# Tuning a helical minibinder against a bacterial thioredoxin-like protein

The target, a thioredoxin-like fold domain-containing protein from bacteria: MTFGEGNKNVYVFVDLNCPACQHEFNFILKSAKSHQTKVTFIPVAFVKPKDSVDKAVALLSVIENKERQALLHRLIQNQPFSALITDSHTSNREGALALKANMTAFFEQPNPVTPYIVTLTERGYQRIGTTNRDTIEKIFVHSIPSASSMKQSEARDIQQR

The starting binder, 63 residues long: MDSVKDLIKFIIEKMDKKEKEFEKNGEGKENPEIYKAFKKMWKEFKKDVLSDDDYKELIKDYI

Here is the predicted structure of the unmutated complex.
Amino acid sequence: MTFGEGNKNVYVFVDLNCPACQHEFNFILKSAKSHQTKVTFIPVAFVKPKDSVDKAVALLSVIENKERQALLHRLIQNQPFSALITDSHTSNREGALALKANMTAFFEQPNPVTPYIVTLTERGYQRIGTTNRDTIEKIFVHSIPSASSMKQSEARDIQQR
Amino acid sequence: MDSVKDLIKFIIEKMDKKEKEFEKNGEGKENPEIYKAFKKMWKEFKKDVLSDDDYKELIKDYI
């Protein structure tokens, strides 16, 4: 799920039931907007695992980015979602495969705790789990642009590895 | 076909492996706040799985 505009990219691993993720979600969105940065949320599932798996699979099964954005907003604010699979979704199989890839990428990161933030800086990729708003703001300040094909490869590599 | 049970089993294996990495590699000593947060997360995960009769067998060997 990608929000915002610009030539910089920040990636955030989130669990939809993680209290820290829920608390910082709007601050992360505001920070991305203030720094003209695209932010991509990467769902993982381990807090209330049955519920987080259902939410993550439902979200990852949605094809359209605007629909994914709206669903993410509802899910991370713990809105009721008894019917999350709609006509707009792909099969649950594709969402489940995406979740497994996200979980693999997440646990390959150093010190993986959510929210977990990944971005390119002048010193290379910064990878950090944090709830500190000053640290989050500094991540957006130090993020730099990368080539679109490189960004796509890096996002897939994070999810795969 | 991946069921919710299959996904939870996959996640259990990943969390168990990561816990052992924290302990084996000394990462818990270098990052005590992060290790504490992971342990709390893992404990709550186990509690949630144990509370469901359909799922509790998935976690029994990890208690």
């Amino acid at each position: 799920m990608t929000f915002g505009e610009g030539n910089k990219n920040v990636y955030v691993f989130v669990d939809l039931n993680c209290p820290a993720c829920q608390h910082e979600f709007n601050f992360i969105l505001k920070s991305a907007k203030s720094h003209q940065t695209k932010v991509t949320f990467i769902p993982v599932a381990f807090v209330k695992p049955k519920d987080s798996v259902d939410k993550a699979v439902a979200l990852l099964s949605v094809i359209e980015n605007k629909e994914r954005q709206a669903l993410l907003h509802r899910l991370i604010q713990n809105q009721p979602f008894s019917a999350l699979i709609t006509d707009s979704h792909t099969s649950n199989r594709e969402g489940a495969l995406a979740l497994k890839a996200n979980m693999t990428a997440f646990f390959e990161q150093p010190n993986p705790v959510t929210p977990y933030i990944v971005t390119l800086t002048e010193r290379g990729y910064q990878r950090i789990g944090t709830t500190n708003r000053d640290t989050i703001e500094k991540i957006f300040v130090h993020s730099i642009p990368s080539a679109s094909s490189m960004k796509q490869s890096e996002a897939r590599d994070i999810q795969q590895r | 076909m991946d069921s919710v049970k299959d996904l939870i089993k996959f996640i259990i294996e990943k969390m168990d492996k990561k816990e052992k990495e924290f302990e084996k590699n000394g990462e818990g000593k270098e990052n005590p706040e992060i290790y504490k947060a992971f342990k709390k997360m893992w404990k709550e995960f186990k509690k949630d799985v144990l509370s469901d009769d359909d799922y509790k067998e998935l976690i029994k060997d990890y208690i």

The binder meets its target mainly through two helices. Helix 1 runs from the target's Lys50 and Val53, past Lys100 and Met103, to Phe107 and Pro112. Helix 2 lies against target loops, chiefly at Phe46, Lys48 and Asn111, and also reaches Pro49.

Every structure here, and every verdict on whether binding rises, falls or holds, comes from computation rather than measurement. Each round makes one swap in the working design, the best so far, and is compared with it.

## Round 1: E44N

Binder Glu44, in helix 2, makes no lasting contact with the target. Changing it to asparagine is predicted to be harmless. Asn44 also stays clear, although binder Val49 now touches target Pro49. With no gain overall, Glu44 remains.

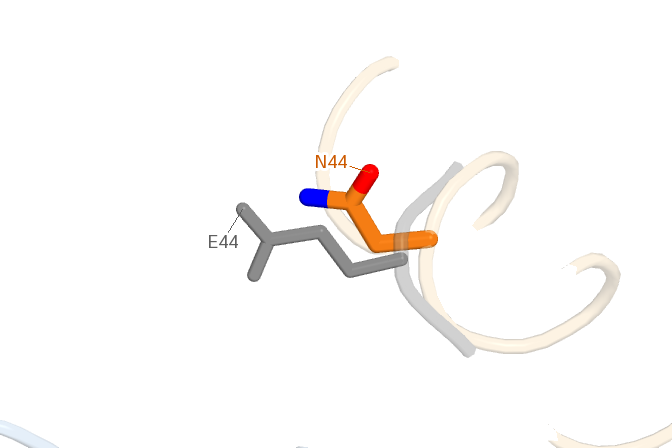
E44N, with no target residue near enough to draw; close-ups show the old side chain in gray, the new in orange and target residues in blue. Here and below, any dashes link polar atoms that lie close in one sampled model; the text counts only contacts that most of the models share.

## Round 2: K18V

In helix 1, binder Lys18 rests against target Phe107 and Pro112. The valine variant scores below the working design and is dropped. No reliable binding arrangement emerges; short, branched valine probably cannot span the distance that lysine covers.

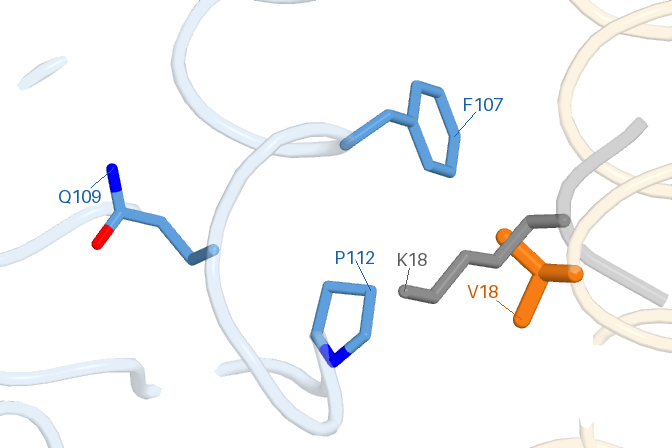
K18V beside target Phe107, Gln109 and Pro112.

## Round 3: F10R

Binder Phe10, also in helix 1, lies against target Lys100. With arginine here, the design is expected to be a weaker binder, so Phe10 stays. The variant's placement is uncertain, but it plausibly suffers from trading a flat ring for a positive charge next to a lysine.

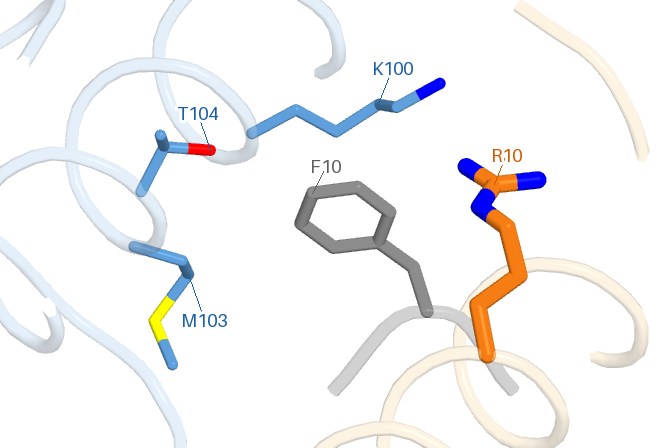
F10R overlaid on the earlier design's pose, near target Lys100, Met103 and Thr104.

## Round 4: V4T

Near the start of helix 1, binder Val4 contacts target Val53. Threonine is predicted to be advantageous and enters the working design. Thr4 keeps that contact, adds one with target Lys50 and hydrogen-bonds to target Asp54. Threonine is shaped like valine but carries a hydroxyl, which likely suits this partly polar edge.

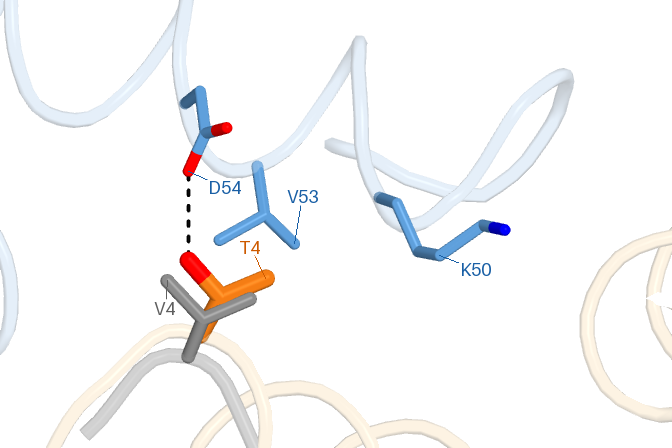
V4T with target Lys50, Val53 and Asp54.

## Round 5: M15F

In the working design, binder Met15 of helix 1 leans on target Phe107. The modelled interface improves greatly with phenylalanine, and the swap is kept. Phe15 touches both target Phe46 and Phe107, while binder Asp48 gains a hydrogen bond to the backbone of target Lys48. A rigid ring probably fills the space between two aromatic residues better than flexible methionine.

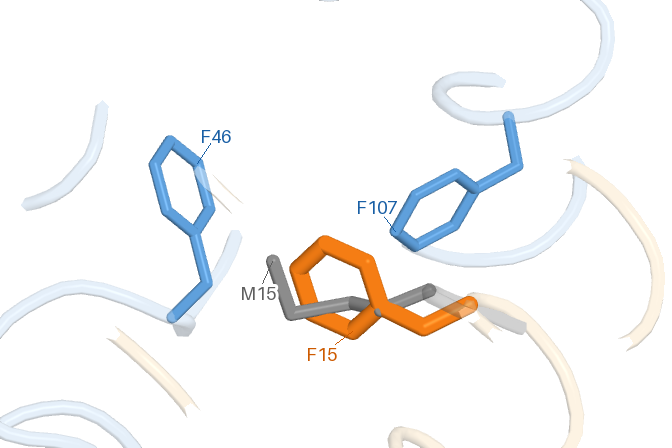
M15F with target Phe46 and Phe107.

## Round 6: F10L

This swap puts leucine in place of binder Phe10, the neighbor of target Lys100. It scores far below the working design and is discarded.

Leu10 still touches Lys100, but contacts shift elsewhere. Binder Asp2 loses its salt bridge to Lys100 and binder Thr4 loses target Lys50 and Asp54, while binder Leu7 and Phe22 gain contacts. Since arginine also fared poorly, the ring itself may help seat the helix.

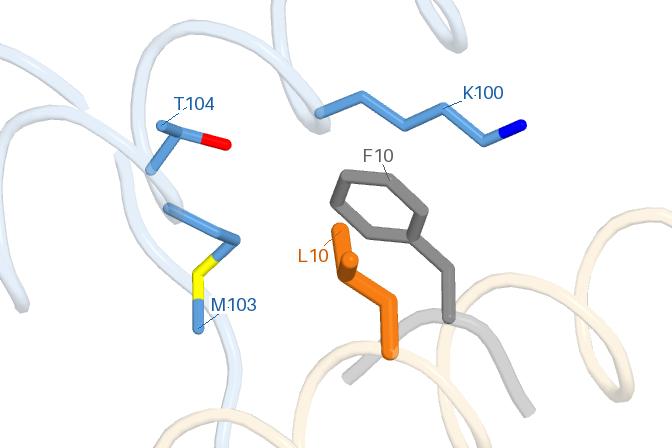
F10L near target Lys100, Met103 and Thr104.

## Round 7: K18L

By now, binder Lys18 hydrogen-bonds to the backbone of target Phe107 and Gln109, besides lying against Phe107 and Pro112. Leucine is predicted to be very harmful and is not adopted. Leu18 retains only the Pro112 contact. It has no amino group to offer backbone carbonyls, which likely accounts for much of the loss.

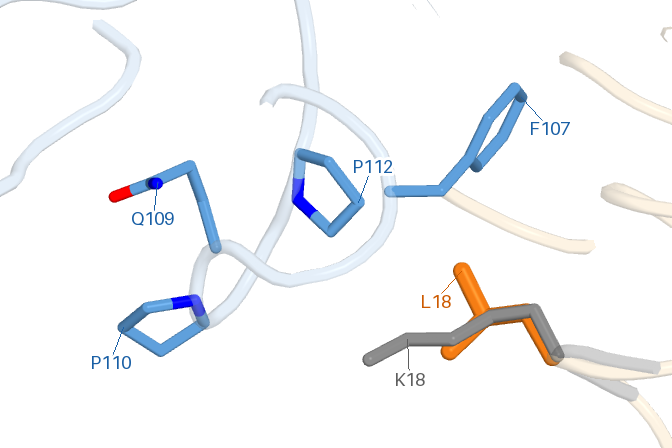
K18L among target Phe107, Gln109, Pro110 and Pro112.

## Round 8: K18I

Isoleucine now replaces binder Lys18, which contacts target Phe107, Gln109 and Pro112. The modelled interface deteriorates sharply, so lysine stays. The variant has no dependable pose. Like valine and leucine, isoleucine lacks both lysine's reach and its hydrogen-bonding tip, the probable common cause.

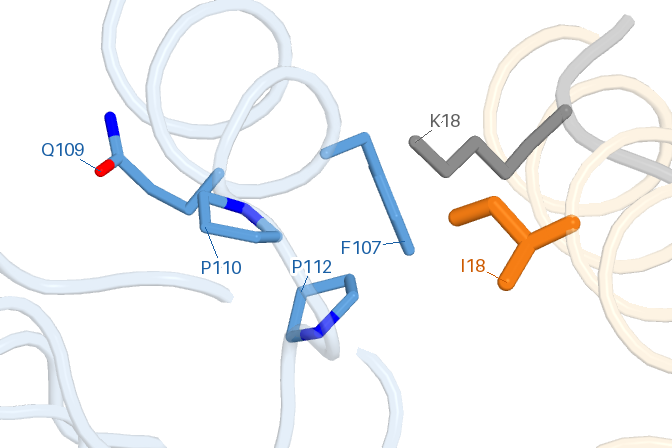
K18I beside target Phe107, Gln109, Pro110 and Pro112.

## Round 9: I11L

Midway along helix 1, binder Ile11 touches target Ala45 and Met103. The leucine version is expected to be a much weaker binder and is set aside.

Leu11 keeps Met103 but misses Ala45. Binder Thr4 and Ile8 lose target Lys50 and the Asp2 salt bridge goes, though helix 2 gains contacts. The two side chains are isomers, so the fit seems to depend on where the branch falls.

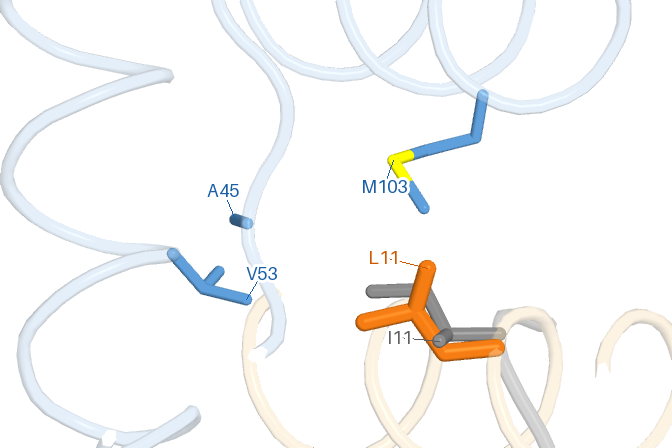
I11L with target Ala45, Val53 and Met103.

## Round 10: A37P

Binder Ala37, in helix 2, only grazes target Val113. Proline is predicted to be tolerated, with no gain, and alanine remains. Pro37 makes the same marginal contact. Proline often disrupts helices, and the contacts do not explain why it costs nothing here.

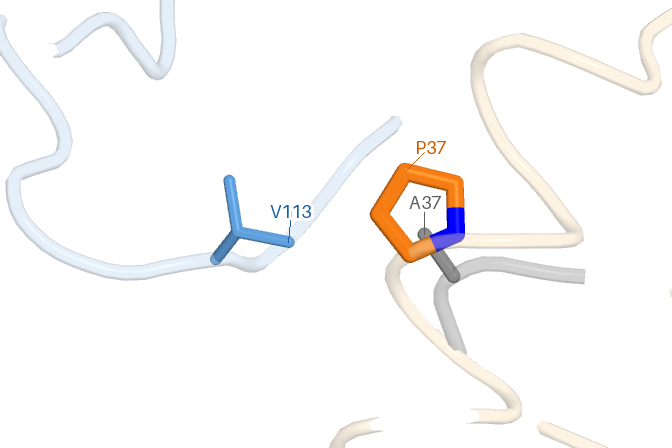
A37P near target Val113.

## Round 11: L7Q

Binder Leu7, in helix 1, nestles among target Val53, Ala96 and Lys100. Glutamine scores below the working design and is not carried forward.

Gln7 keeps all three neighbors, adds target Leu99 and hydrogen-bonds to the Ala96 backbone. The salt bridge with Lys100 passes from binder Asp2 to Asp6, and binder Ile8 loses target Lys50. Burying a polar amide in this largely nonpolar spot probably costs more than the new bond repays.

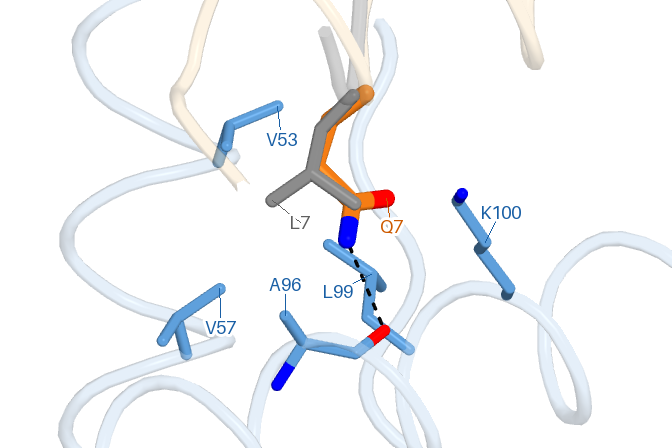
L7Q among target Val53, Val57, Ala96, Leu99 and Lys100.

## Round 12: I8R

Binder Ile8, in helix 1, sits against target Pro49 and Lys50. Arginine is predicted to be severely damaging, and Ile8 is retained. The model cannot place this variant reliably. A long, charged side chain is presumably a poor substitute for a compact hydrophobic one against a proline ring.

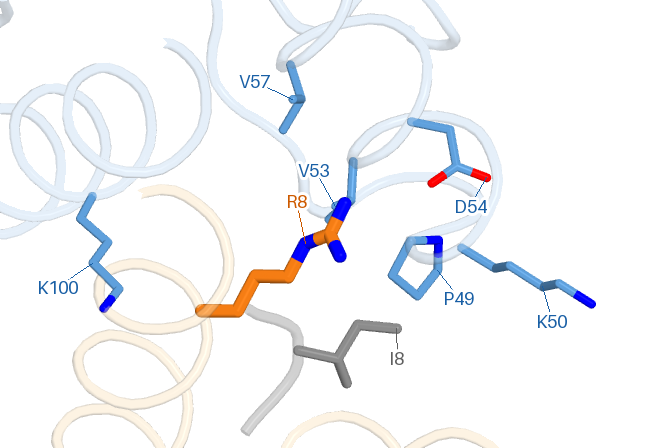
I8R overlaid on the earlier design's pose, with target Pro49, Lys50, Val53 and Asp54 among the residues drawn.

## Round 13: E21R

Farther along helix 1, binder Glu21 has no persistent partner on the target. Arginine is predicted to be helpful and joins the working design.

Arg21 forms a salt bridge with target Glu108. Elsewhere, binder Val49 meets target Pro49, and binder Asp48 loses its hydrogen bond to the target backbone. Replacing a negative charge with a positive one near Glu108 is the likely benefit.

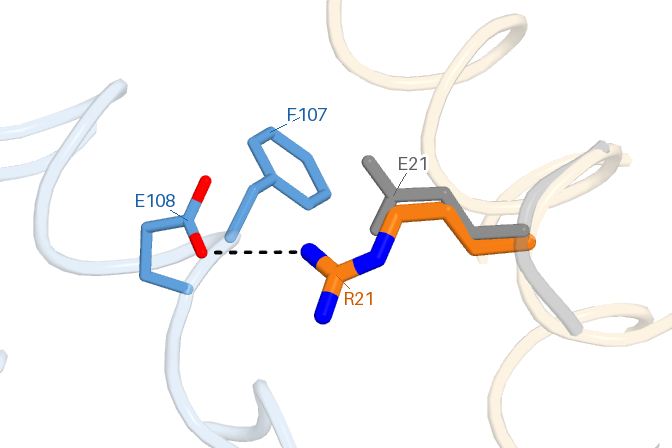
E21R with target Phe107 and Glu108.

## Round 14: K14L

Binder Lys14, in helix 1, lies along target Thr104 and Phe107. Leucine scores about level with the working design, so lysine is kept. Leu14 touches target Met103 and Phe107; binder Met41 gains Phe107, while binder Ile11 loses target Ala45. This position seems to contribute through its hydrocarbon portion, which either residue supplies.

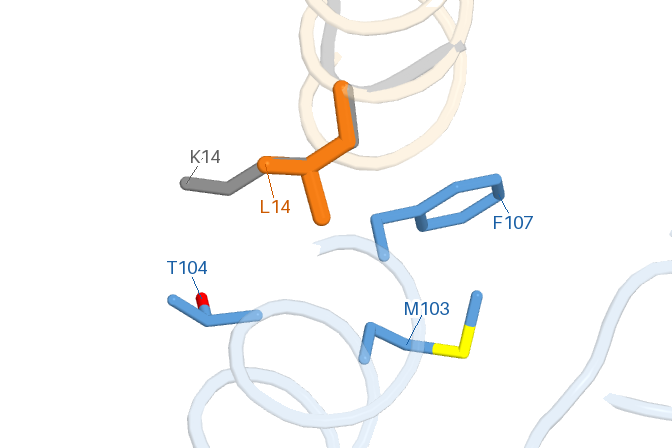
K14L beside target Met103, Thr104 and Phe107.

## Round 15: I8N

Asparagine takes the place of binder Ile8, which covers target Pro49 and Lys50. The result is expected to be a far weaker binder and is dropped. No trustworthy pose is found. That a small neutral amide fares as poorly as arginine suggests that lost hydrophobic packing is the shared problem.

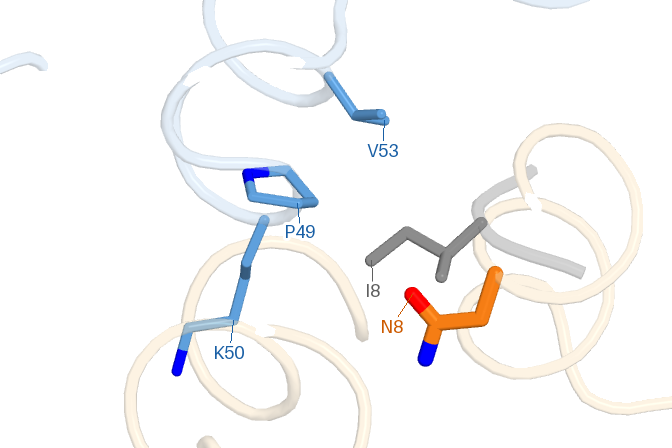
I8N overlaid on the earlier design's pose, near target Pro49, Lys50 and Val53.

## Round 16: R21K

Binder Arg21, paired with target Glu108, becomes lysine. The modelled interface is essentially unchanged, and arginine stays. Lys21 holds no stable contact, so the salt bridge itself appears dispensable. The gain in round 13 may instead come from removing glutamate or from having a positive charge nearby.

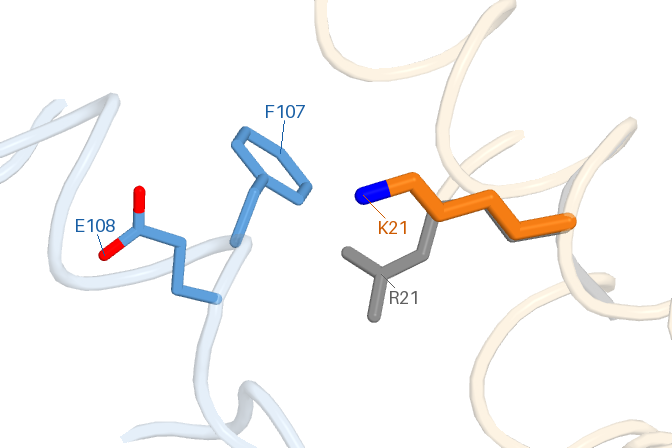
R21K near target Phe107 and Glu108.

## Round 17: K18S

Serine replaces binder Lys18, which bonds to the backbone of target Phe107 and Gln109 and touches Pro112. The swap is predicted to be highly damaging and is left out.

Ser18 scarcely reaches Phe107 or Pro112. Binder Arg21 picks up a bond to the Gln109 backbone, but binder Thr4 and Ile8 lose contacts at the other end of the helix. Polarity without length apparently cannot do lysine's job.

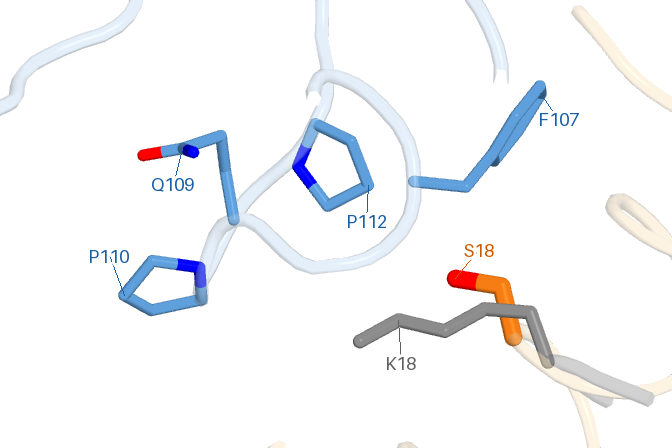
K18S with target Phe107, Gln109, Pro110 and Pro112.

## Round 18: I8D

Here binder Ile8, against target Pro49 and Lys50, becomes aspartate. The variant scores far below the working design, which keeps isoleucine. Its pose is uncertain, despite the chance of pairing with Lys50. Positive, neutral and negative polar residues have all done poorly here, pointing to a need for nonpolar surface.

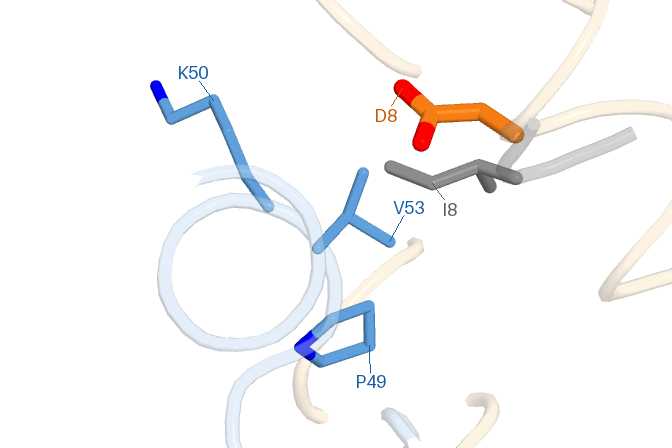
I8D overlaid on the earlier design's pose, near target Pro49, Lys50 and Val53.

## The final design: V4T+M15F+E21R

The best design carries V4T+M15F+E21R. It scores far above the start, and its interface is modelled with confidence.

Its sequence: MDSTKDLIKFIIEKFDKKEKRFEKNGEGKENPEIYKAFKKMWKEFKKDVLSDDDYKELIKDYI

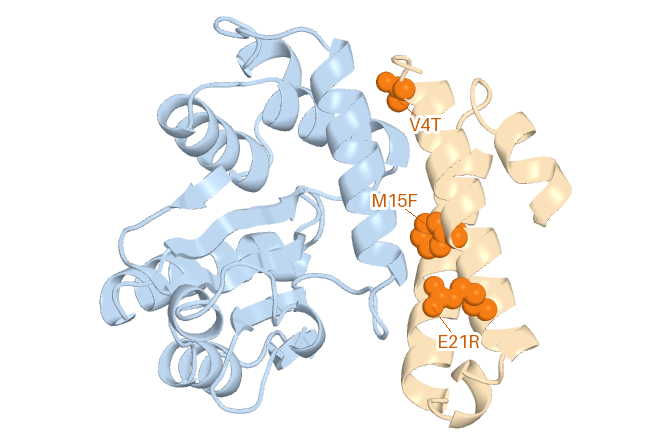
The final complex, with the target pale blue, the binder pale orange and the side chains that differ from the start as orange spheres.

## What this target wants from a binder

The predictions favor a closely fitted nonpolar face on helix 1. Binder Leu7 lies against target Val53 and Ala96, Ile8 against Pro49, and Ile11 against Ala45 and Met103. They also favor aromatic rings at binder position 10, beside target Lys100, and position 15, between target Phe46 and Phe107. In helix 2, binder Phe38, Met41 and Phe45 add packing around those same target phenylalanines, though they were never varied.

Toward the ends of this face, the predictions favor well-placed polar groups: threonine at position 4 for target Asp54, lysine at 18 for the backbone of target Phe107 and Gln109, and arginine or lysine at 21 near target Glu108. Positions 14, 37 and 44 each tolerated the one swap tried.

The changes predicted to weaken binding, and so to be avoided, are polar residues at 7 or 8, loss of the ring at 10, leucine at 11, and shorter, uncharged side chains at 18.